Biochemist: Which surface does the binder cover? The target is the fungal small ribosomal subunit protein uS8m: MPIHAITNSCAHLQNAARARLGLTSIPNSKYNLRLALAMHRAGLVSSVTRGGPTPPPPESLLTHESEPVTTANVATRRIWLGLKYWGDKPVMSKLQAVSKPSRKITAKINELEKVARGFRVGHLKGLDLGECLFVSTDLGVLEIREALEKKVGGLVLCRVS

The starting design is a 79-residue minibinder: DYPYRPLTEEEHREVERYIEEYIKEYPDKEQAQEVLENYIYYLDDIGNNAMGLAILYKYRRYFDPEVYADLEEFLKENQ

Here is the predicted structure of the unmutated complex.
């Protein structure tokens, strides 16, 4: 998994939320899609849609079908995320990459159990109240509570609060 | 909506032609890196990491050194 993509996506989404955008996009990769879908399952985003370089129309978000991949559009496709707000505050107000190109952080299932209870394990601080932690596992990208339920660990991607 | 099939050699050359035209029209290095990186992700998605490395090497001048090293490591690990 290219680690710089996680760092870039976290910075971009945080900037988009601070700018109060309704929709924003990240690069179209299977890894970014897995992360976006995990965020959607965790309730952090309202929609996840593949599309082109321009935002999909609001009415199409419910029924939007991806256009075919062609040699002309393959390099410009993106993943569009619907951002959520609690009045004047973003649902995703802070996104912090945990693993970076200079330091990849993995966690076994027993280590994730401790982190979920609020305890520090090595370089991984305990989970704060209302925080989500995303982990790349053999079962895909999972939020820490999903990873614990499925009894898997892996590469720790980012924290979202 | 759907997939991915392995591209032919002609189709790969056509994608490169579109990318080069894009870079020529919009010579911003950051935009050039983004488009090339997206193509590399597509090549990884269809299992053609050898072509991904070839694109990375051919267009090295458009990549931030940190991004280049991370992508090279990633593509080599997936072979």
């Amino acid at each position: 998994m290219p680690i710089h993509a996680i760092t870039n996506s976290c910075a971009h989404l945080q900037n988009a939320a601070r700018a109060r955008l309704g929709l924003t996009s990240i690069p179209n990769s299977k890894y970014n899609l897995r992360l976006a879908l995990a965020m959607h399952r965790a309730g952090l985003v309202s929609s996840v849609t593949r599309g082109g370089p321009t935002p999909p129309p609001p009415e199409s978000l419910l029924t939007h079908e991806s256009e075919p991949v062609t040699t002309a559009n393959v390099a410009t496709r993106r993943i569009w995320l619907g951002l959520k707000y609690w009045g004047d505050k973003p649902v995703m107000s802070k996104l912090q990459a945990v693993s970076k190109p200079s330091r990849k952080i993995t966690a076994k299932i027993n280590e994730l159990e401790k982190v979920a209870r609020g305890f520090r394990v090595g370089h991984l601080k305990g989970l704060d109240l209302g925080e989500c932690l995303f982990v790349s596992t053999d079962l895909g990208v999972l939020e820490i509570r999903e990873a614990l339920e499925k009894k898997v660990g892996g590469l720790v991607l980012c924290r979202v609060s | 909506d759907y997939p991915y099939r392995p591209l032919t050699e002609e189709e790969h050359r056509e994608v490169e032609r579109y990318i080069e035209e894009y870079i020529k029209e919009y010579p911003d290095k950051e935009q050039a890196q983004e488009v090339l990186e997206n193509y590399i992700y597509y090549l990884d998605d269809i299992g053609n990491n050898a072509m991904g490395l070839a694109i990375l090497y051919k267009y090295r001048r458009y990549f931030d050194p940190e991004v280049y090293a991370d992508l090279e490591e990633f593509l080599k690990e997936n072979q």

Structural biologist: Largely loops. Binder helix 1 lies along the target's Thr71 to Ala75 stretch, and helix 4 covers the target's N-terminus, Met1 to His4. Helix 2 touches both patches and reaches target Lys30. All the structures and binding changes here come from computation, not measurement. Each mutant is compared with the reference, meaning the best design so far.

Biochemist: What happens with Glu37→Asp/Asp45→Leu/Phe74→Val in the binder?

Structural biologist: That mutant is a poorer predicted binder. In the reference, Glu37 hydrogen-bonds to target His4, Asp45 rests against target Lys30, and Phe74 covers target Met1, Pro2 and Tyr31. The mutant cannot be placed reliably, so its contacts are unknown, and no single mutation takes the blame.

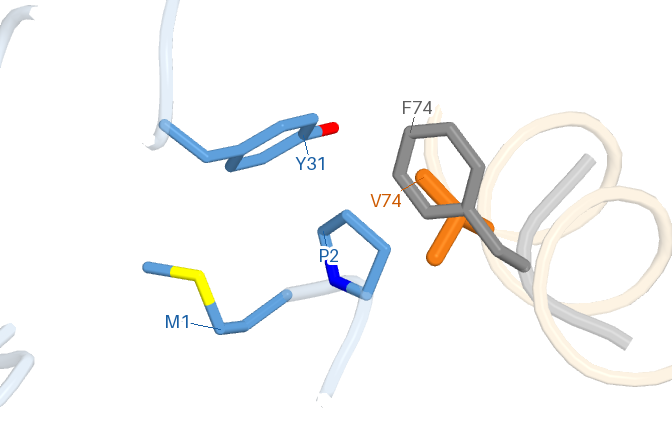
Phe74→Val beside target Met1, Pro2 and Tyr31, with the old side chain gray, the new one orange and target residues blue. Here and below, any dashes link polar atoms that lie close in one sampled model; the text goes by what most predictions agree on, which may be fewer bonds.

Biochemist: And Glu14→His/Val15→Leu/Leu71→Glu?

Structural biologist: It is expected to hurt badly. Originally, Glu14 and Val15 meet target Thr71, Val15 also reaches target Val74, and Leu71 touches target His4. Again there is no trustworthy model of the complex to explain the loss.

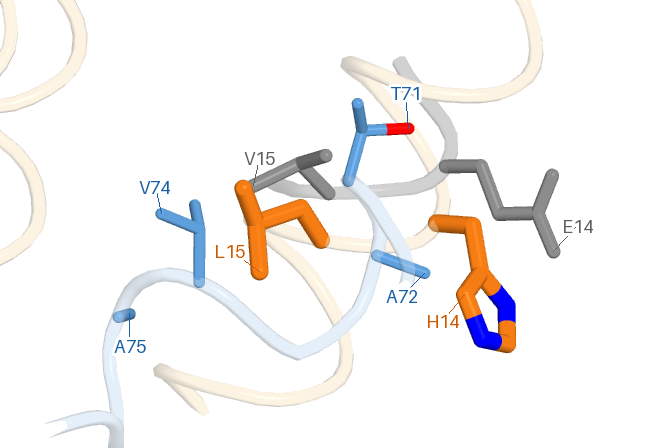
Val15→Leu/Glu14→His near target Thr71, Ala72, Val74 and Ala75.

Biochemist: What about Tyr4→Glu, in the binder's opening loop?

Structural biologist: This is predicted to boost binding greatly, and it becomes the reference. Tyrosine has no stable contact, whereas glutamate forms salt bridges with target Arg50 and Arg77, hydrogen-bonds to Asn28 and touches Val69. Binder Tyr2, Arg5 and Tyr39 gain contacts too. Pairing a negative charge with the arginines probably anchors the loop.

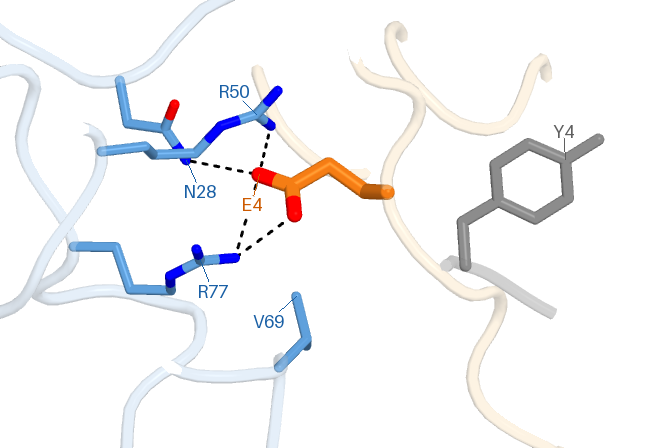
Tyr4→Glu with target Asn28, Arg50, Val69 and Arg77.

Biochemist: How does Val15→Ala/Tyr18→His/Phe74→His fare?

Structural biologist: It is a better predicted binder, so all three mutations carry forward. Ala15 keeps target Thr71 but gives up Val74, while His18 touches Thr71 as well as Ala72. His74 retains the phenylalanine's neighbours and adds hydrogen bonds to target Tyr31 and the Met1 backbone. This mutant alone cannot apportion the credit.

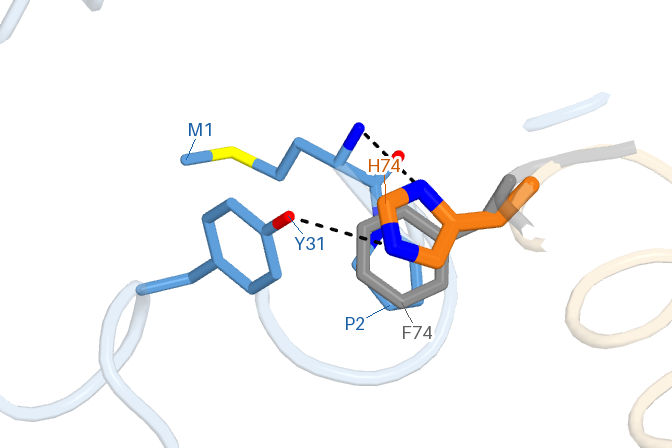
Phe74→His beside target Met1, Pro2 and Tyr31.

Biochemist: And Val67→His, on helix 4?

Structural biologist: It is predicted to be neutral, and the reference stays. Histidine sits against target His4 as valine does, and adds a hydrogen bond to target Asn8. That bond may merely repay the cost of displacing water.

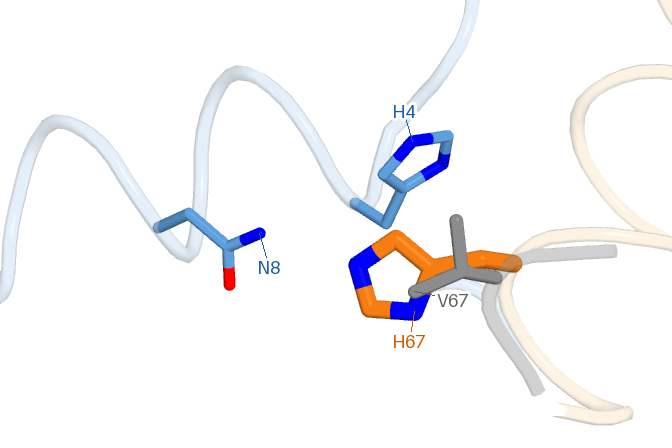
Val67→His near target His4 and Asn8.

Biochemist: What does His18→Met/Tyr42→Gln/His74→Ser do?

Structural biologist: The combination is predicted to diminish binding sharply. Met18 keeps the histidine's partners. Gln42, on helix 2, still touches target Val74 but trades Val69 for hydrogen bonds to Asn28, and Ser74 loses target Tyr31. Removing rings may leave the interface less filled, though the individual effects are unresolved.

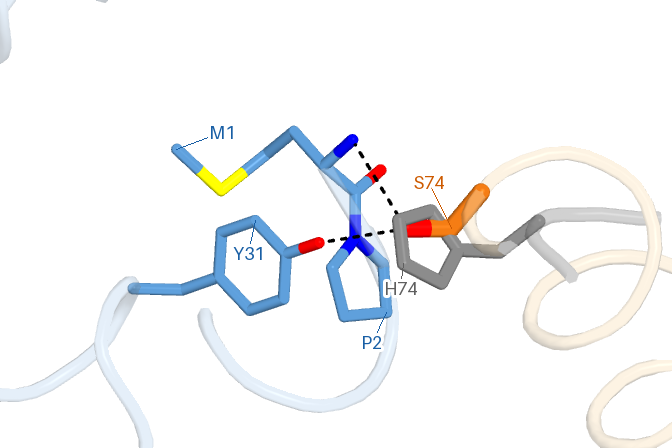
His74→Ser with target Met1, Pro2 and Tyr31.

Biochemist: What about Glu4→Val?

Structural biologist: That is predicted to be deleterious. Valine only grazes target Arg50, and the salt bridges and the bond to target Asn28 disappear. Since tyrosine also trails glutamate, this site seems to reward charge and hydrogen bonding.

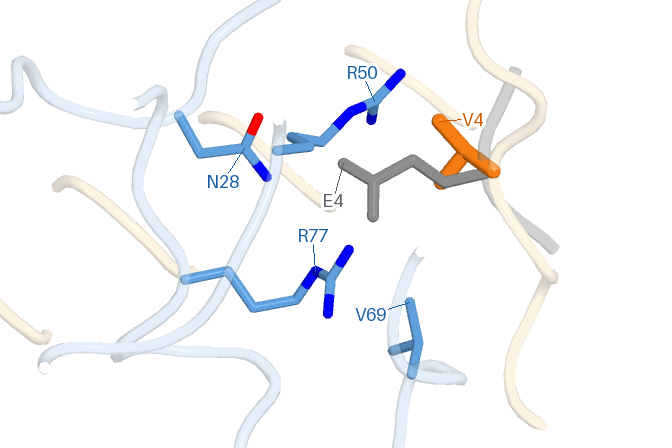
Glu4→Val near target Asn28, Arg50, Val69 and Arg77.

Biochemist: And Ala15→Gln, on helix 1?

Structural biologist: It makes a much poorer predicted binder. The contact shifts from target Thr71 to Val74, and binder Tyr2 loses target Leu33, Leu37 and His64. Perhaps the longer side chain disturbs how the binder is seated.

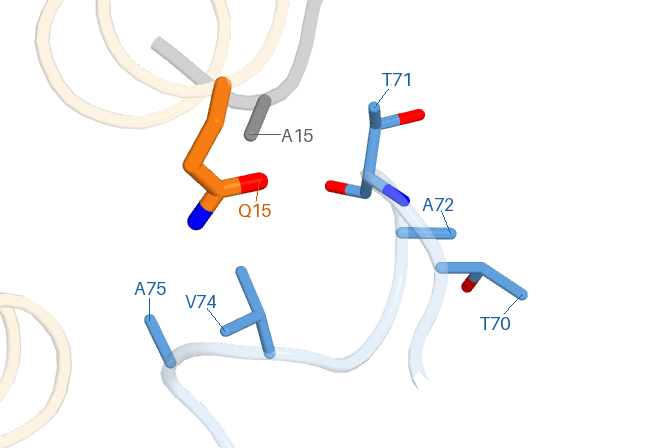
Ala15→Gln beside target Thr70, Thr71, Ala72, Val74 and Ala75.

Biochemist: How about its neighbour, Glu14→Asp?

Structural biologist: Predicted binding hardly changes, so Glu14 stays. Both acids touch target Thr71. Aspartate adds a hydrogen bond there, and binder Asp1 pairs with target Arg34, without evident benefit.

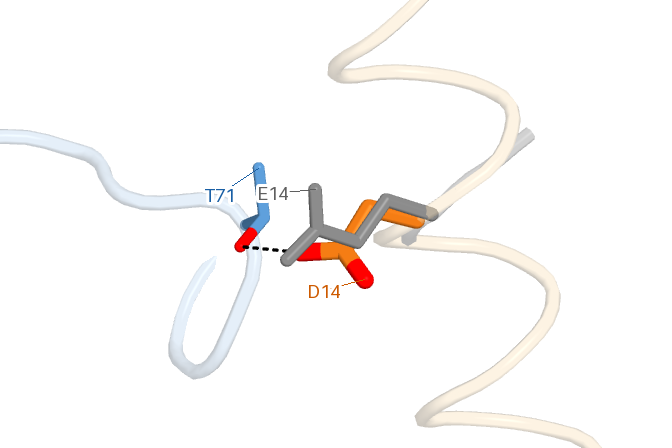
Glu14→Asp next to target Thr71.

Biochemist: What comes of Ala15→Tyr?

Structural biologist: It is expected to hurt severely. Tyrosine leaves target Thr71 for Val74 and Ala75, hydrogen-bonding to the latter's backbone. Meanwhile binder Ile19 loses Ala75, and binder Tyr2 and Glu4 lose some packing. As with glutamine, bulk here appears to cost contacts elsewhere.

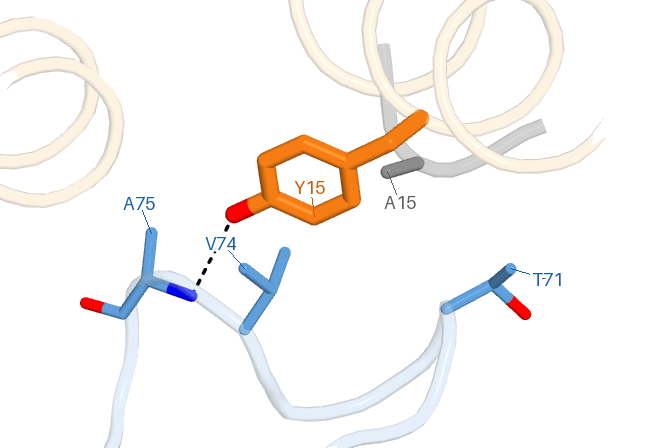
Ala15→Tyr with target Thr71, Val74 and Ala75.

Biochemist: And Leu7→Phe, in the opening loop?

Structural biologist: This mutation is predicted to be beneficial and joins the reference. Leucine reaches only target Val74, while the ring spreads across Val69, Thr70, Thr71 and Val74. Its broad nonpolar face plausibly suits their methyl groups. The gain comes despite binder Glu4 now lying near the like charge of target Glu65.

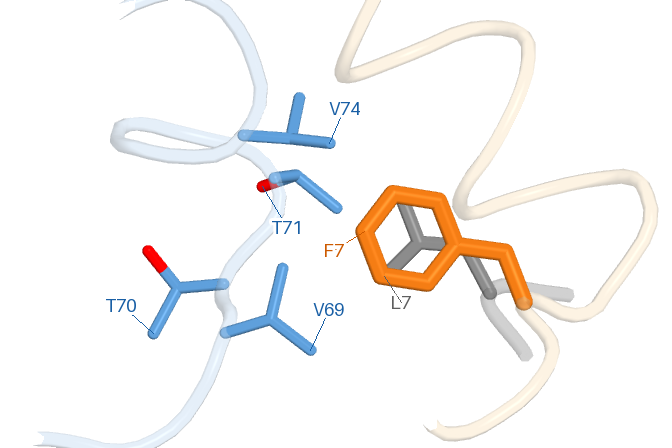
Leu7→Phe beside target Val69, Thr70, Thr71 and Val74.

Biochemist: What about the reversal His74→Phe?

Structural biologist: The prediction is neutral, and His74 remains. Phenylalanine covers target Met1, Pro2 and Tyr31 without the histidine's hydrogen bonds. Those bonds therefore look dispensable, which suggests that the earlier triple mutant owes more to Ala15, His18 or both.

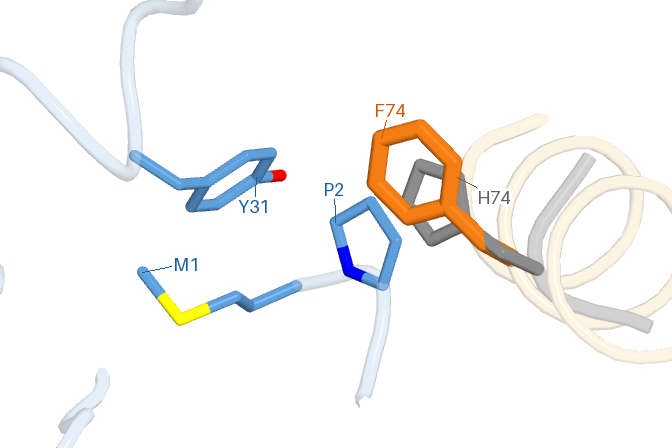
His74→Phe near target Met1, Pro2 and Tyr31.

Biochemist: How does Glu4→Leu/Phe7→Leu/Val35→Ile compare?

Structural biologist: It is a far poorer predicted binder. Leu4 touches target Arg50 and Val69 but cannot form salt bridges, and Leu7 retains only target Val74. Ile35 meets target Ala75 and Thr76 more fully than valine does. Given the single mutants at positions 4 and 7, those two changes are the likely cause.

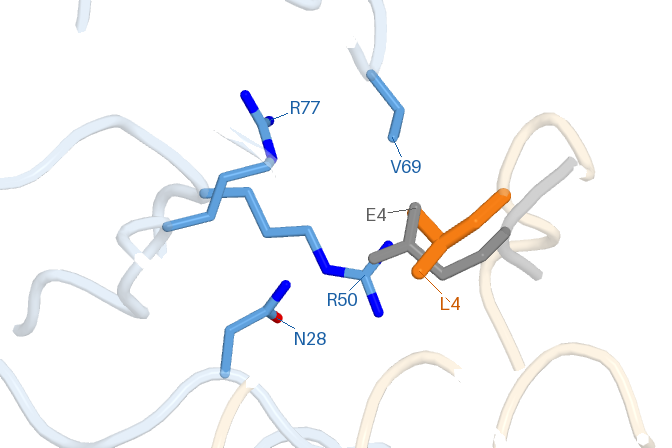
Glu4→Leu with target Asn28, Arg50, Val69 and Arg77.

Biochemist: And Phe7→Arg?

Structural biologist: That is predicted to be strongly deleterious. Arginine makes no lasting contact to replace the ring's, and binder Tyr2 loses its hold on target Leu37, Arg50 and His64. A flexible, charged side chain seems ill suited to the valine and threonine patch.

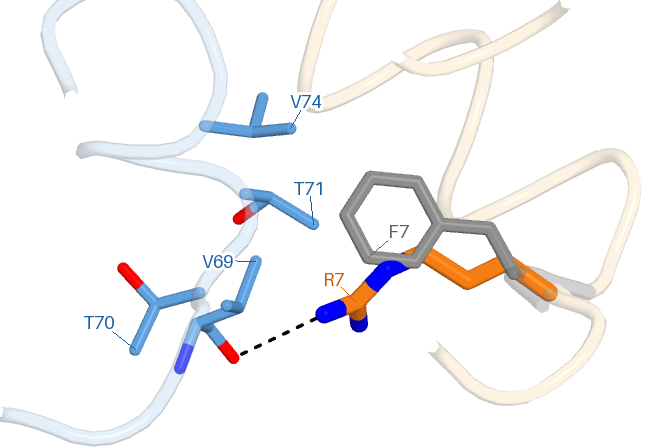
Phe7→Arg near target Val69, Thr70, Thr71 and Val74.

Biochemist: What does Asp44→Gln do, on helix 2?

Structural biologist: It is expected neither to help nor to hurt, so Asp44 is kept. A hydrogen bond to target Tyr31 gives way to contact with target Lys30, apparently an even exchange.

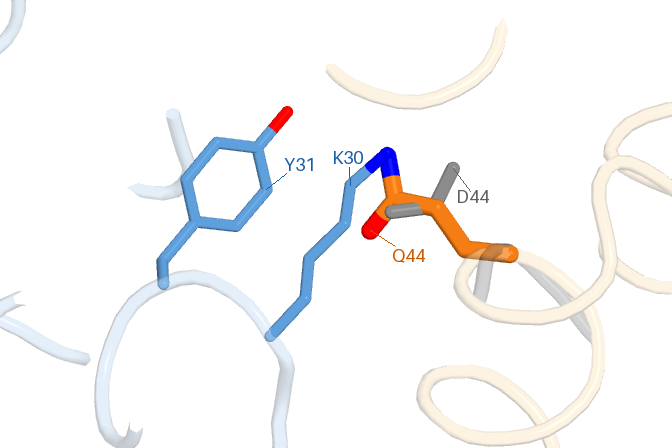
Asp44→Gln beside target Lys30 and Tyr31.

Biochemist: And Val35→Ile alone, on the same helix?

Structural biologist: Binding is predicted to stay about the same, and the reference stands. Valine just brushes target Ala75 and Thr76, while isoleucine settles against Ala75. This supports blaming the two leucines when they accompany it.

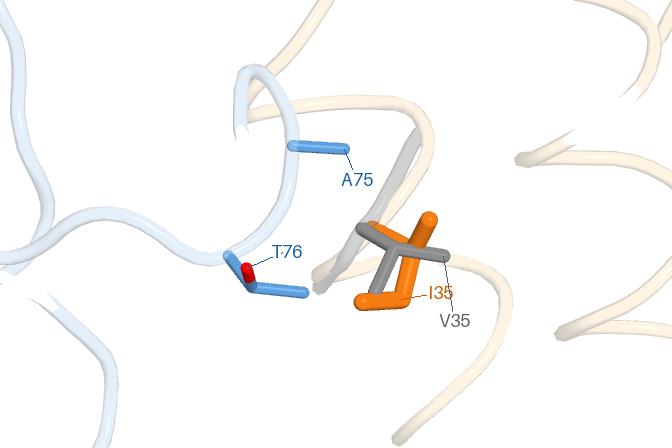
Val35→Ile next to target Ala75 and Thr76.

Biochemist: Which design comes out best overall?

Structural biologist: The one carrying Tyr4→Glu/Leu7→Phe/Val15→Ala/Tyr18→His/Phe74→His, a far better predicted binder than the start: DYPERPFTEEEHREAERHIEEYIKEYPDKEQAQEVLENYIYYLDDIGNNAMGLAILYKYRRYFDPEVYADLEEHLKENQ

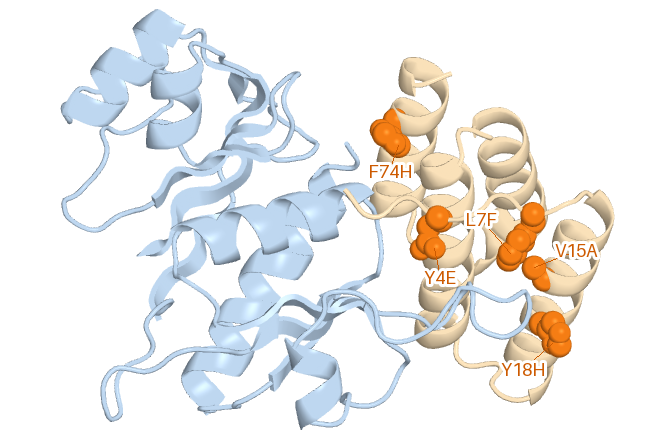
The whole final complex, with the target pale blue, the binder pale orange and side chains that differ from the start as orange spheres.

Biochemist: So what does this target want from a binder?

Structural biologist: The predictions favor an opening loop held in two ways: glutamate at binder position 4, facing target Arg50, Arg77 and Asn28, and phenylalanine at position 7, across target Val69, Thr70, Thr71 and Val74. They also favor a small residue, alanine, at position 15 against target Thr71. At binder position 74, either histidine or phenylalanine serves over target Met1, Pro2 and Tyr31. Smaller residues there appear only in losing combinations, so the need for a ring is less certain.

In the model, binder Glu37, Tyr41 and Asp70 also hydrogen-bond to target His4, and binder acids pair with target Arg78 and Lys104, though none of these is tested alone. Binder positions 14, 35, 44 and 67 tolerate the single mutations tried, and an extra hydrogen bond does not by itself promise a gain. Above all, the predictions favor avoiding hydrophobic replacements for the acid at position 4, arginine at position 7, and long or bulky side chains at position 15.